# Designing a minibinder for ADP-ribosylation factor like GTPase 5C

The target is ADP-ribosylation factor like GTPase 5C: MPPEHKVIIVGLDNAGKTTILYQFLTNEVVHTCSTIGSNVEEIVFQRTHFLMWDLGGQEALRSTWETYYSNAEFVILVIDSTDRNRLSTSREELYKILAHEALQDASVLIFANKQDVKDSMTTAEISQFLTLSAIKDHPWHIQGCCALTGEGLLAGLQWMHSQATTN

The starting binder is: EEKTQDEIAFERMKEHIKSYIKYLRKEPGKDVEEILKKYGLDLEEIIYLAYGEQEATEENRRLALRAVRILKNAKEQ

Nothing here is measured experimentally; all structures and binding effects are computational predictions.

## The binder's helices and the target's Thr19

The binder's Gln5 touches the target's Lys114, Asp116 and Leu148, its Tyr39 has no steady partner, and its Arg69 forms a salt bridge with target Glu41. Would asparagine in place of Gln5, glycine in place of Tyr39 and valine in place of Arg69 be a gain or a loss for binding?

A predicted loss, so the starting binder remains the reference, the best design so far. The new design cannot be placed reliably on the target. Valine cannot form a salt bridge, asparagine has less reach and glycine tends to loosen helices, so any of the edits could contribute.

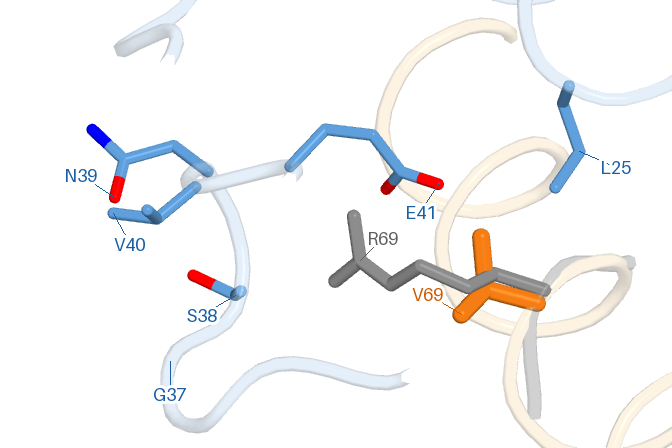
Valine (orange) in place of Arg69 (gray), overlaid on the reference pose near target Gly37, Ser38 and Glu41 (blue). Only one of the repeated predictions is pictured each time, with dashes for its possible hydrogen bonds; the text follows the consensus of the predictions, so the two can differ.

The binder's Ala9, in helix 1, rests against target Thr19. What does tyrosine in place of Ala9 do to affinity?

It sharply reduces predicted affinity, and no convincing complex emerges. A large ring probably does not fit where alanine's methyl group meets the target helix.

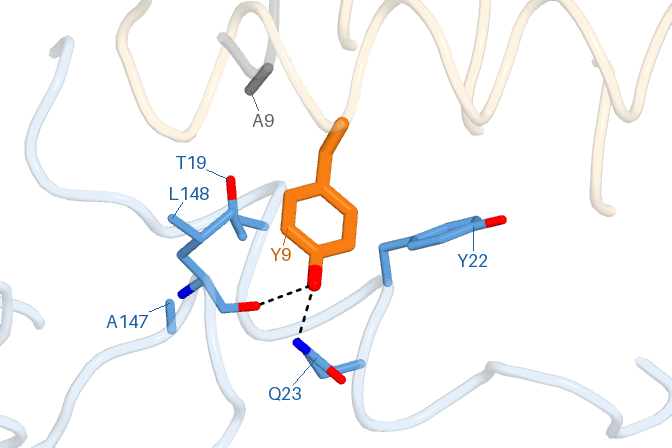
Tyrosine in place of Ala9, near target Thr19, Tyr22 and Leu148.

The binder's Asp6 hydrogen-bonds to target Thr19, its Arg12 touches target Tyr22 and Leu148, and its Glu58 pairs with target Lys17. Would it bind better or worse with serine in place of Asp6 and leucine in place of both Arg12 and Glu58?

Much worse, the prediction says, and its position on the target is uncertain. Removing several charged, hydrogen-bonding groups is a plausible cause, though their effects cannot be separated.

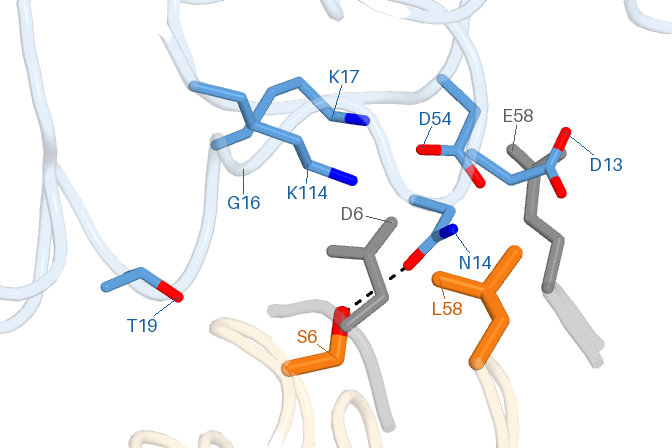
Leucine in place of Glu58 and serine in place of Asp6, near target Asp13, Lys17 and Thr19.

The binder's Tyr20, in helix 1, makes no lasting contact with the target. Would leucine in place of Tyr20 be a gain or a loss?

A large predicted gain, and this design becomes the reference. Leu20 has no steady target partner either. Elsewhere, binder Val68 gains contact with target Tyr22 as binder Arg12 loses it, and binder Glu58 moves its hydrogen bond from the backbone of target Gly57 to that of Asn14. Leucine may help the binder's helices settle together, but the contacts alone do not explain the gain.

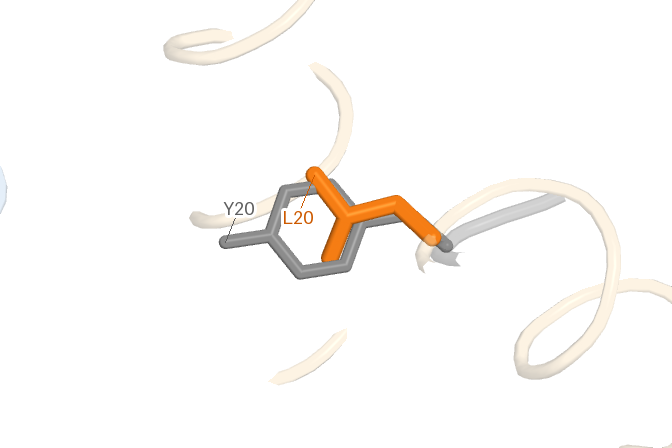
Leucine in place of Tyr20, with no target residue near enough to draw.

## The target's loops around Lys114 and Asp13

The binder's Gln5 lies against target Lys114 and Leu148 and hydrogen-bonds to Asp116. Please excuse the basic question, but what does phenylalanine in place of Gln5 do to affinity?

It reduces the computed affinity. The ring still touches Lys114 and Leu148, but has no polar group to offer Asp116. Packing alone seems insufficient here.

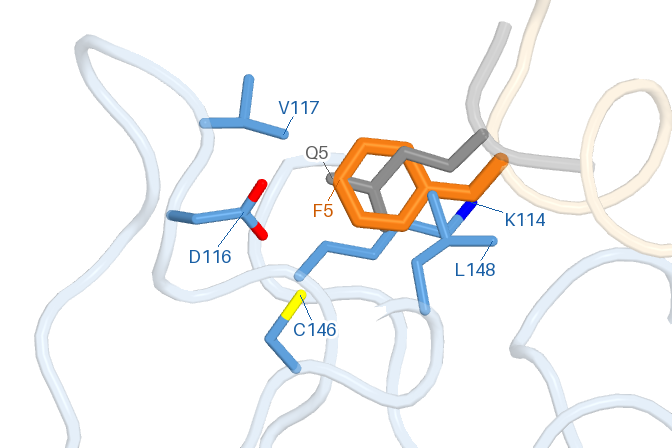
Phenylalanine in place of Gln5, near target Lys114, Asp116 and Leu148.

In binder helix 4, Arg61 hydrogen-bonds to target Asn14 and touches Thr18, Arg66 has no steady partner, and Lys72 leans on target Leu25. Would binding be better or worse with phenylalanine in place of Arg61, leucine in place of Arg66 and arginine in place of Lys72?

Far worse, as modelled. Phe61 keeps Thr18 but loses the Asn14 bond, Leu66 meets target Ser38, and Arg72 bonds to the Leu25 backbone. Binder Asp6 also loses a salt bridge to target Lys114. The lost polar contacts may outweigh the new ones, but no single edit can be blamed.

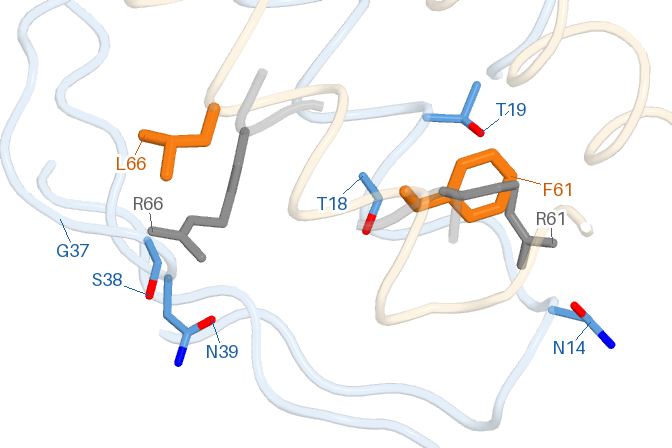
Phenylalanine in place of Arg61 and leucine in place of Arg66, near target Asn14, Thr18 and Ser38.

The binder's Glu58, in helix 4, touches target Asp13, bonds to the Asn14 backbone and forms a salt bridge with Lys17. Would asparagine in place of Glu58 be a gain or a loss?

A predicted loss. Asn58 hydrogen-bonds to Asp13 but gives up the other partners. Pairing with Lys17 appears to be worth having a negative charge here, even beside the acidic Asp13.

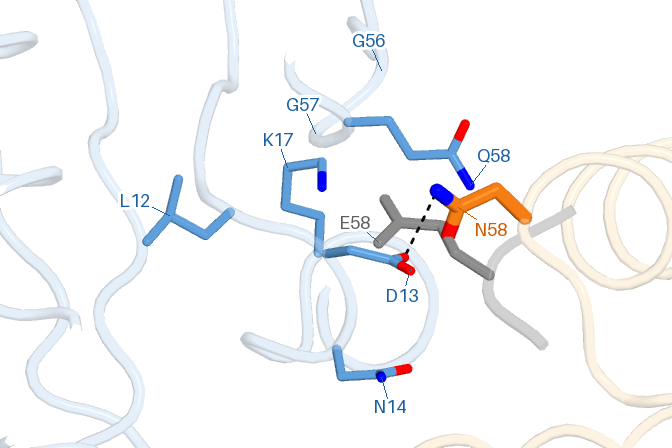
Asparagine in place of Glu58, near target Asp13, Asn14 and Lys17.

The binder's Ile8 touches target Leu148, its Ala9 target Thr19, and its Arg69 target Leu25 and Glu41. What do leucine in place of Ile8, tyrosine in place of Ala9 and lysine in place of Arg69 do to affinity?

They greatly reduce expected affinity, leaving no dependable bound arrangement. Tyr9 was damaging alone in the starting binder and may be crowding the interface again, so this says little about the two conservative edits.

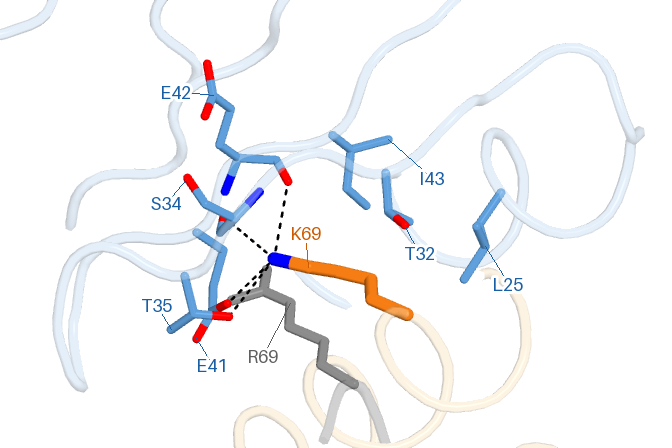
Lysine in place of Arg69, near target Leu25 and Glu41.

Would the binder bind better or worse with arginine in place of Gln5, its neutral hydrogen-bonding partner for target Asp116?

Worse, according to the prediction. Arg5 forms a salt bridge with Asp116 and still touches target Lys114 and Leu148, but the binder shifts, and its Asp6 loses target Asn14 and Lys114. Accommodating the longer, positive side chain may cost more than the new bridge returns.

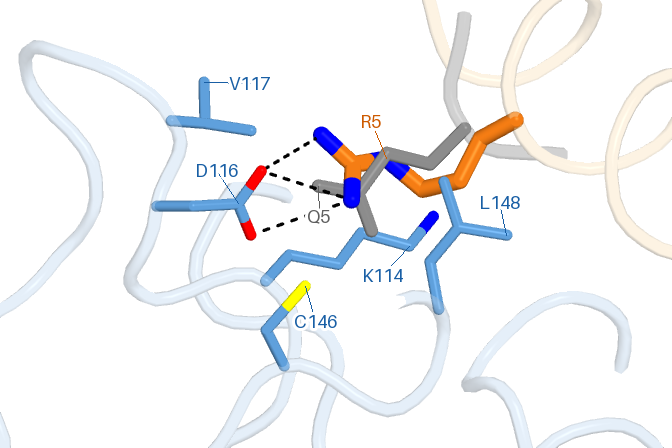
Arginine in place of Gln5, near target Lys114, Asp116 and Leu148.

At that same binder position, beside target Lys114, Asp116 and Leu148, would tyrosine in place of Gln5 be a gain or a loss?

Neither one: predicted binding is about the same, and the reference keeps Gln5. Tyr5 lies against target Lys114, Ala147 and Leu148, and hydrogen-bonds to Asn113 and the backbones of Ala147 and Leu148. These bonds, which phenylalanine's ring cannot make, may offset losing the Asp116 bond and binder Asp6's salt bridge.

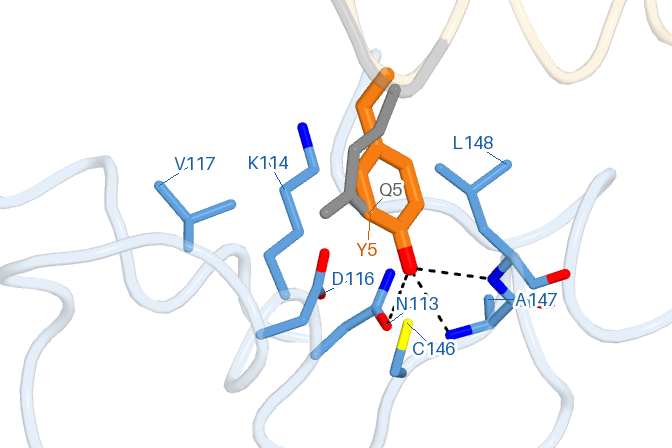
Tyrosine in place of Gln5, near target Asn113, Lys114, Ala147 and Leu148.

The binder's Glu58 pairs with target Lys17, next to Asp13 and Asn14. What does lysine in place of Glu58 do to affinity?

It reduces modelled affinity severely. Lys58 pairs with target Asp54 instead, while binder Arg62 loses its bond to that residue's backbone. Together with the asparagine result, this suggests that the site prefers an acid facing Lys17.

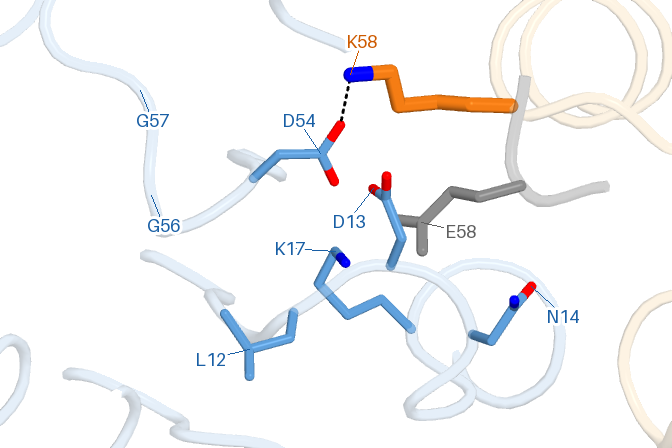
Lysine in place of Glu58, near target Asp13, Lys17 and Asp54.

## The target's Glu41 and Lys114, and the binder's framework

The binder's Arg69 rests on target Leu25 and forms a salt bridge with Glu41, on a target strand. Would binding be better or worse with aspartate in place of Arg69?

Much worse, by prediction. Asp69 keeps Leu25 and touches target Cys33, bonding to its backbone, but the salt bridge is gone. A short acid is probably a poor substitute for a long, positive side chain that reaches Glu41.

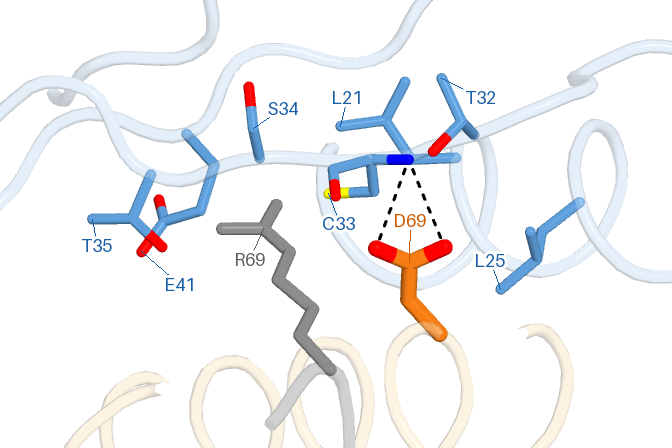
Aspartate in place of Arg69, near target Leu25, Cys33 and Glu41.

The binder's Asp6, in helix 1, touches target Asn14 and pairs with Lys114. Would glutamate in place of Asp6 be a gain or a loss?

A large computed gain, and Glu6 joins Leu20 in the reference. Its partners are unchanged, so the extra methylene may simply let the charge reach Lys114 with less strain. Binder Arg62 also settles against target Asp54, and binder Glu58 returns its hydrogen bond to the backbone of target Gly57.

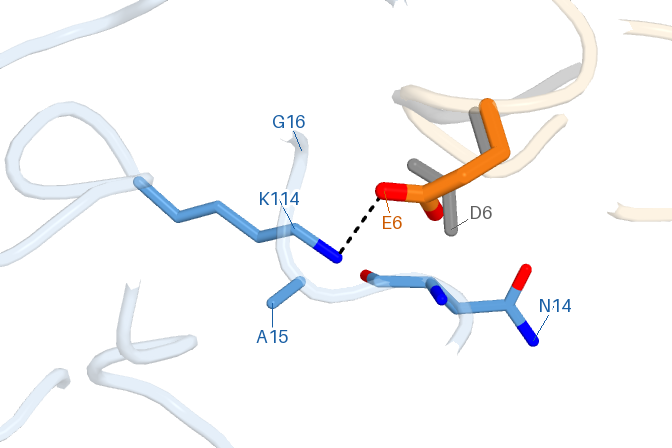
Glutamate in place of Asp6, near target Asn14 and Lys114.

The binder's Arg12 bonds to the backbone of target Leu148, its Glu59 to target Gln58, and its Arg69 to target Thr35 and Glu41. What do phenylalanine in place of Arg12, leucine in place of Glu59 and glutamate in place of Arg69 do to affinity?

They reduce predicted affinity steeply, and the complex is too uncertain to show new contacts. Glu69 may repel Glu41, in keeping with the aspartate result, but the other edits also remove hydrogen-bonding groups.

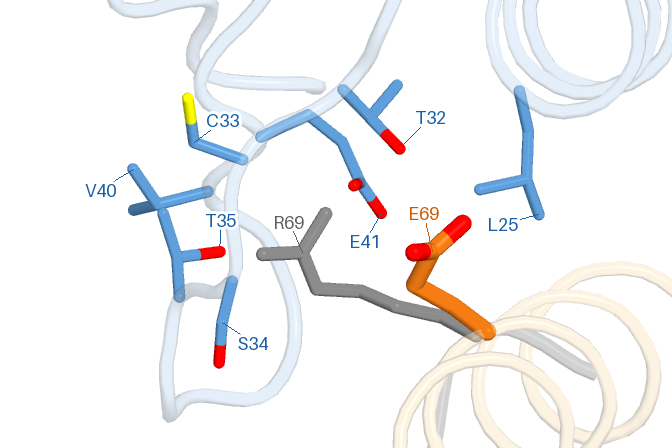
Glutamate in place of Arg69, overlaid on the reference pose near target Leu25, Thr35 and Glu41.

The binder's Glu6 sits against target Asn14 and pairs with Lys114. Would binding be better or worse with lysine in place of Glu6?

Far worse in the model, with no trustworthy placement of the binder. Reversing the charge likely turns attraction to Lys114 into repulsion.

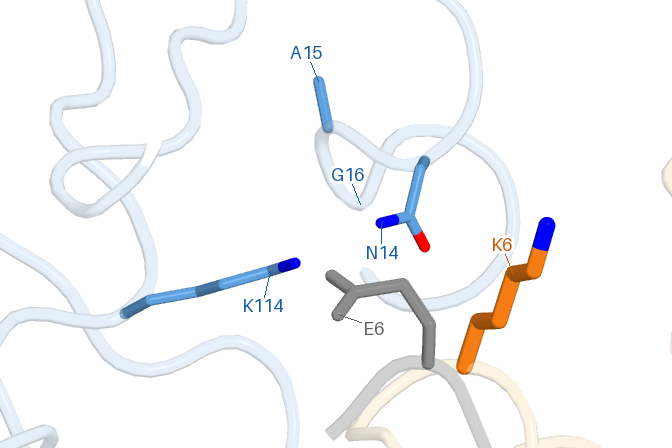
Lysine in place of Glu6, near target Asn14 and Lys114.

The binder's Lys22, Ile47 and Ile70, in helices 1, 3 and 4, have no consistent target contacts. Would glutamate in place of both Lys22 and Ile47, with valine in place of Ile70, be a gain or a loss?

A predicted gain, and all three edits enter the reference. None of the new residues steadily touches the target. Binder Arg62 no longer rests against target Asp54, though it keeps the backbone bond, and binder Arg69 lets go of target Thr35. These contacts do not explain the gain, which may reflect the binder's fold or overall charge and cannot be assigned to one edit.

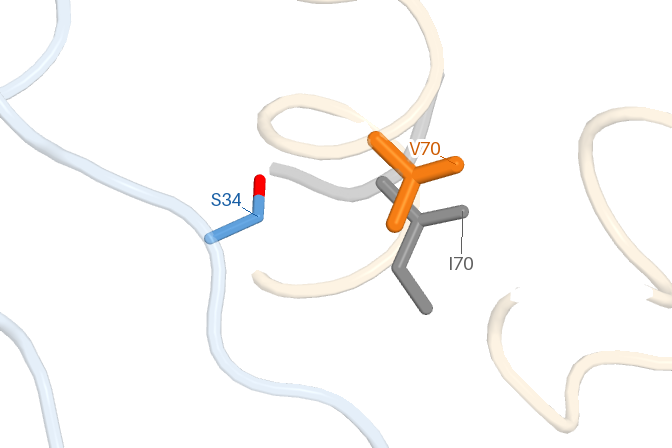
Valine in place of Ile70, near target Ser34.

## The interface as a whole

Which design comes out best?

The one carrying Glu6, Leu20, Glu22, Glu47 and Val70. It is predicted to bind far better than the starting binder, with a confidently modelled interface.

Its sequence is: EEKTQEEIAFERMKEHIKSLIEYLRKEPGKDVEEILKKYGLDLEEIEYLAYGEQEATEENRRLALRAVRVLKNAKEQ

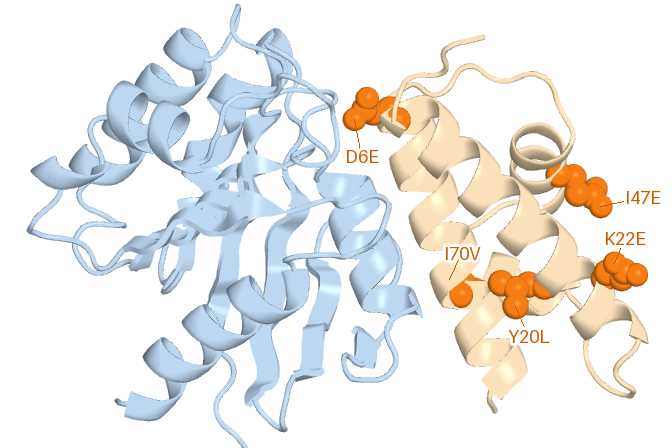
The final complex, with the target in pale blue, the binder in pale orange and side chains that differ from the start as orange spheres.

What does this target want from a binder?

The predictions favor an interface carried by binder helices 1 and 4, with charges matched to the target: glutamate at position 6 for Lys114, glutamate at 58 for Lys17 and arginine at 69 for Glu41. Binder position 5 does best with a neutral side chain that both packs and hydrogen-bonds, glutamine or tyrosine, and position 9 favors small alanine over tyrosine against target Thr19.

The best model also rests binder Met13, His16, Leu65 and Val68 along the target helix from Thr18 to Leu25, although no edit tests them. Binder Arg12, Arg61 and Arg62 add hydrogen bonds whose individual worth is unknown. Away from the contacts, the predictions favor Leu20 and, as a group, Glu22, Glu47 and Val70.

They disfavor reversed charges at binder positions 6, 58 and 69, a neutral amide at 58, a bulky ring at 9, and phenylalanine or arginine at 5. A new salt bridge does not guarantee better predicted binding when it comes at the expense of existing contacts.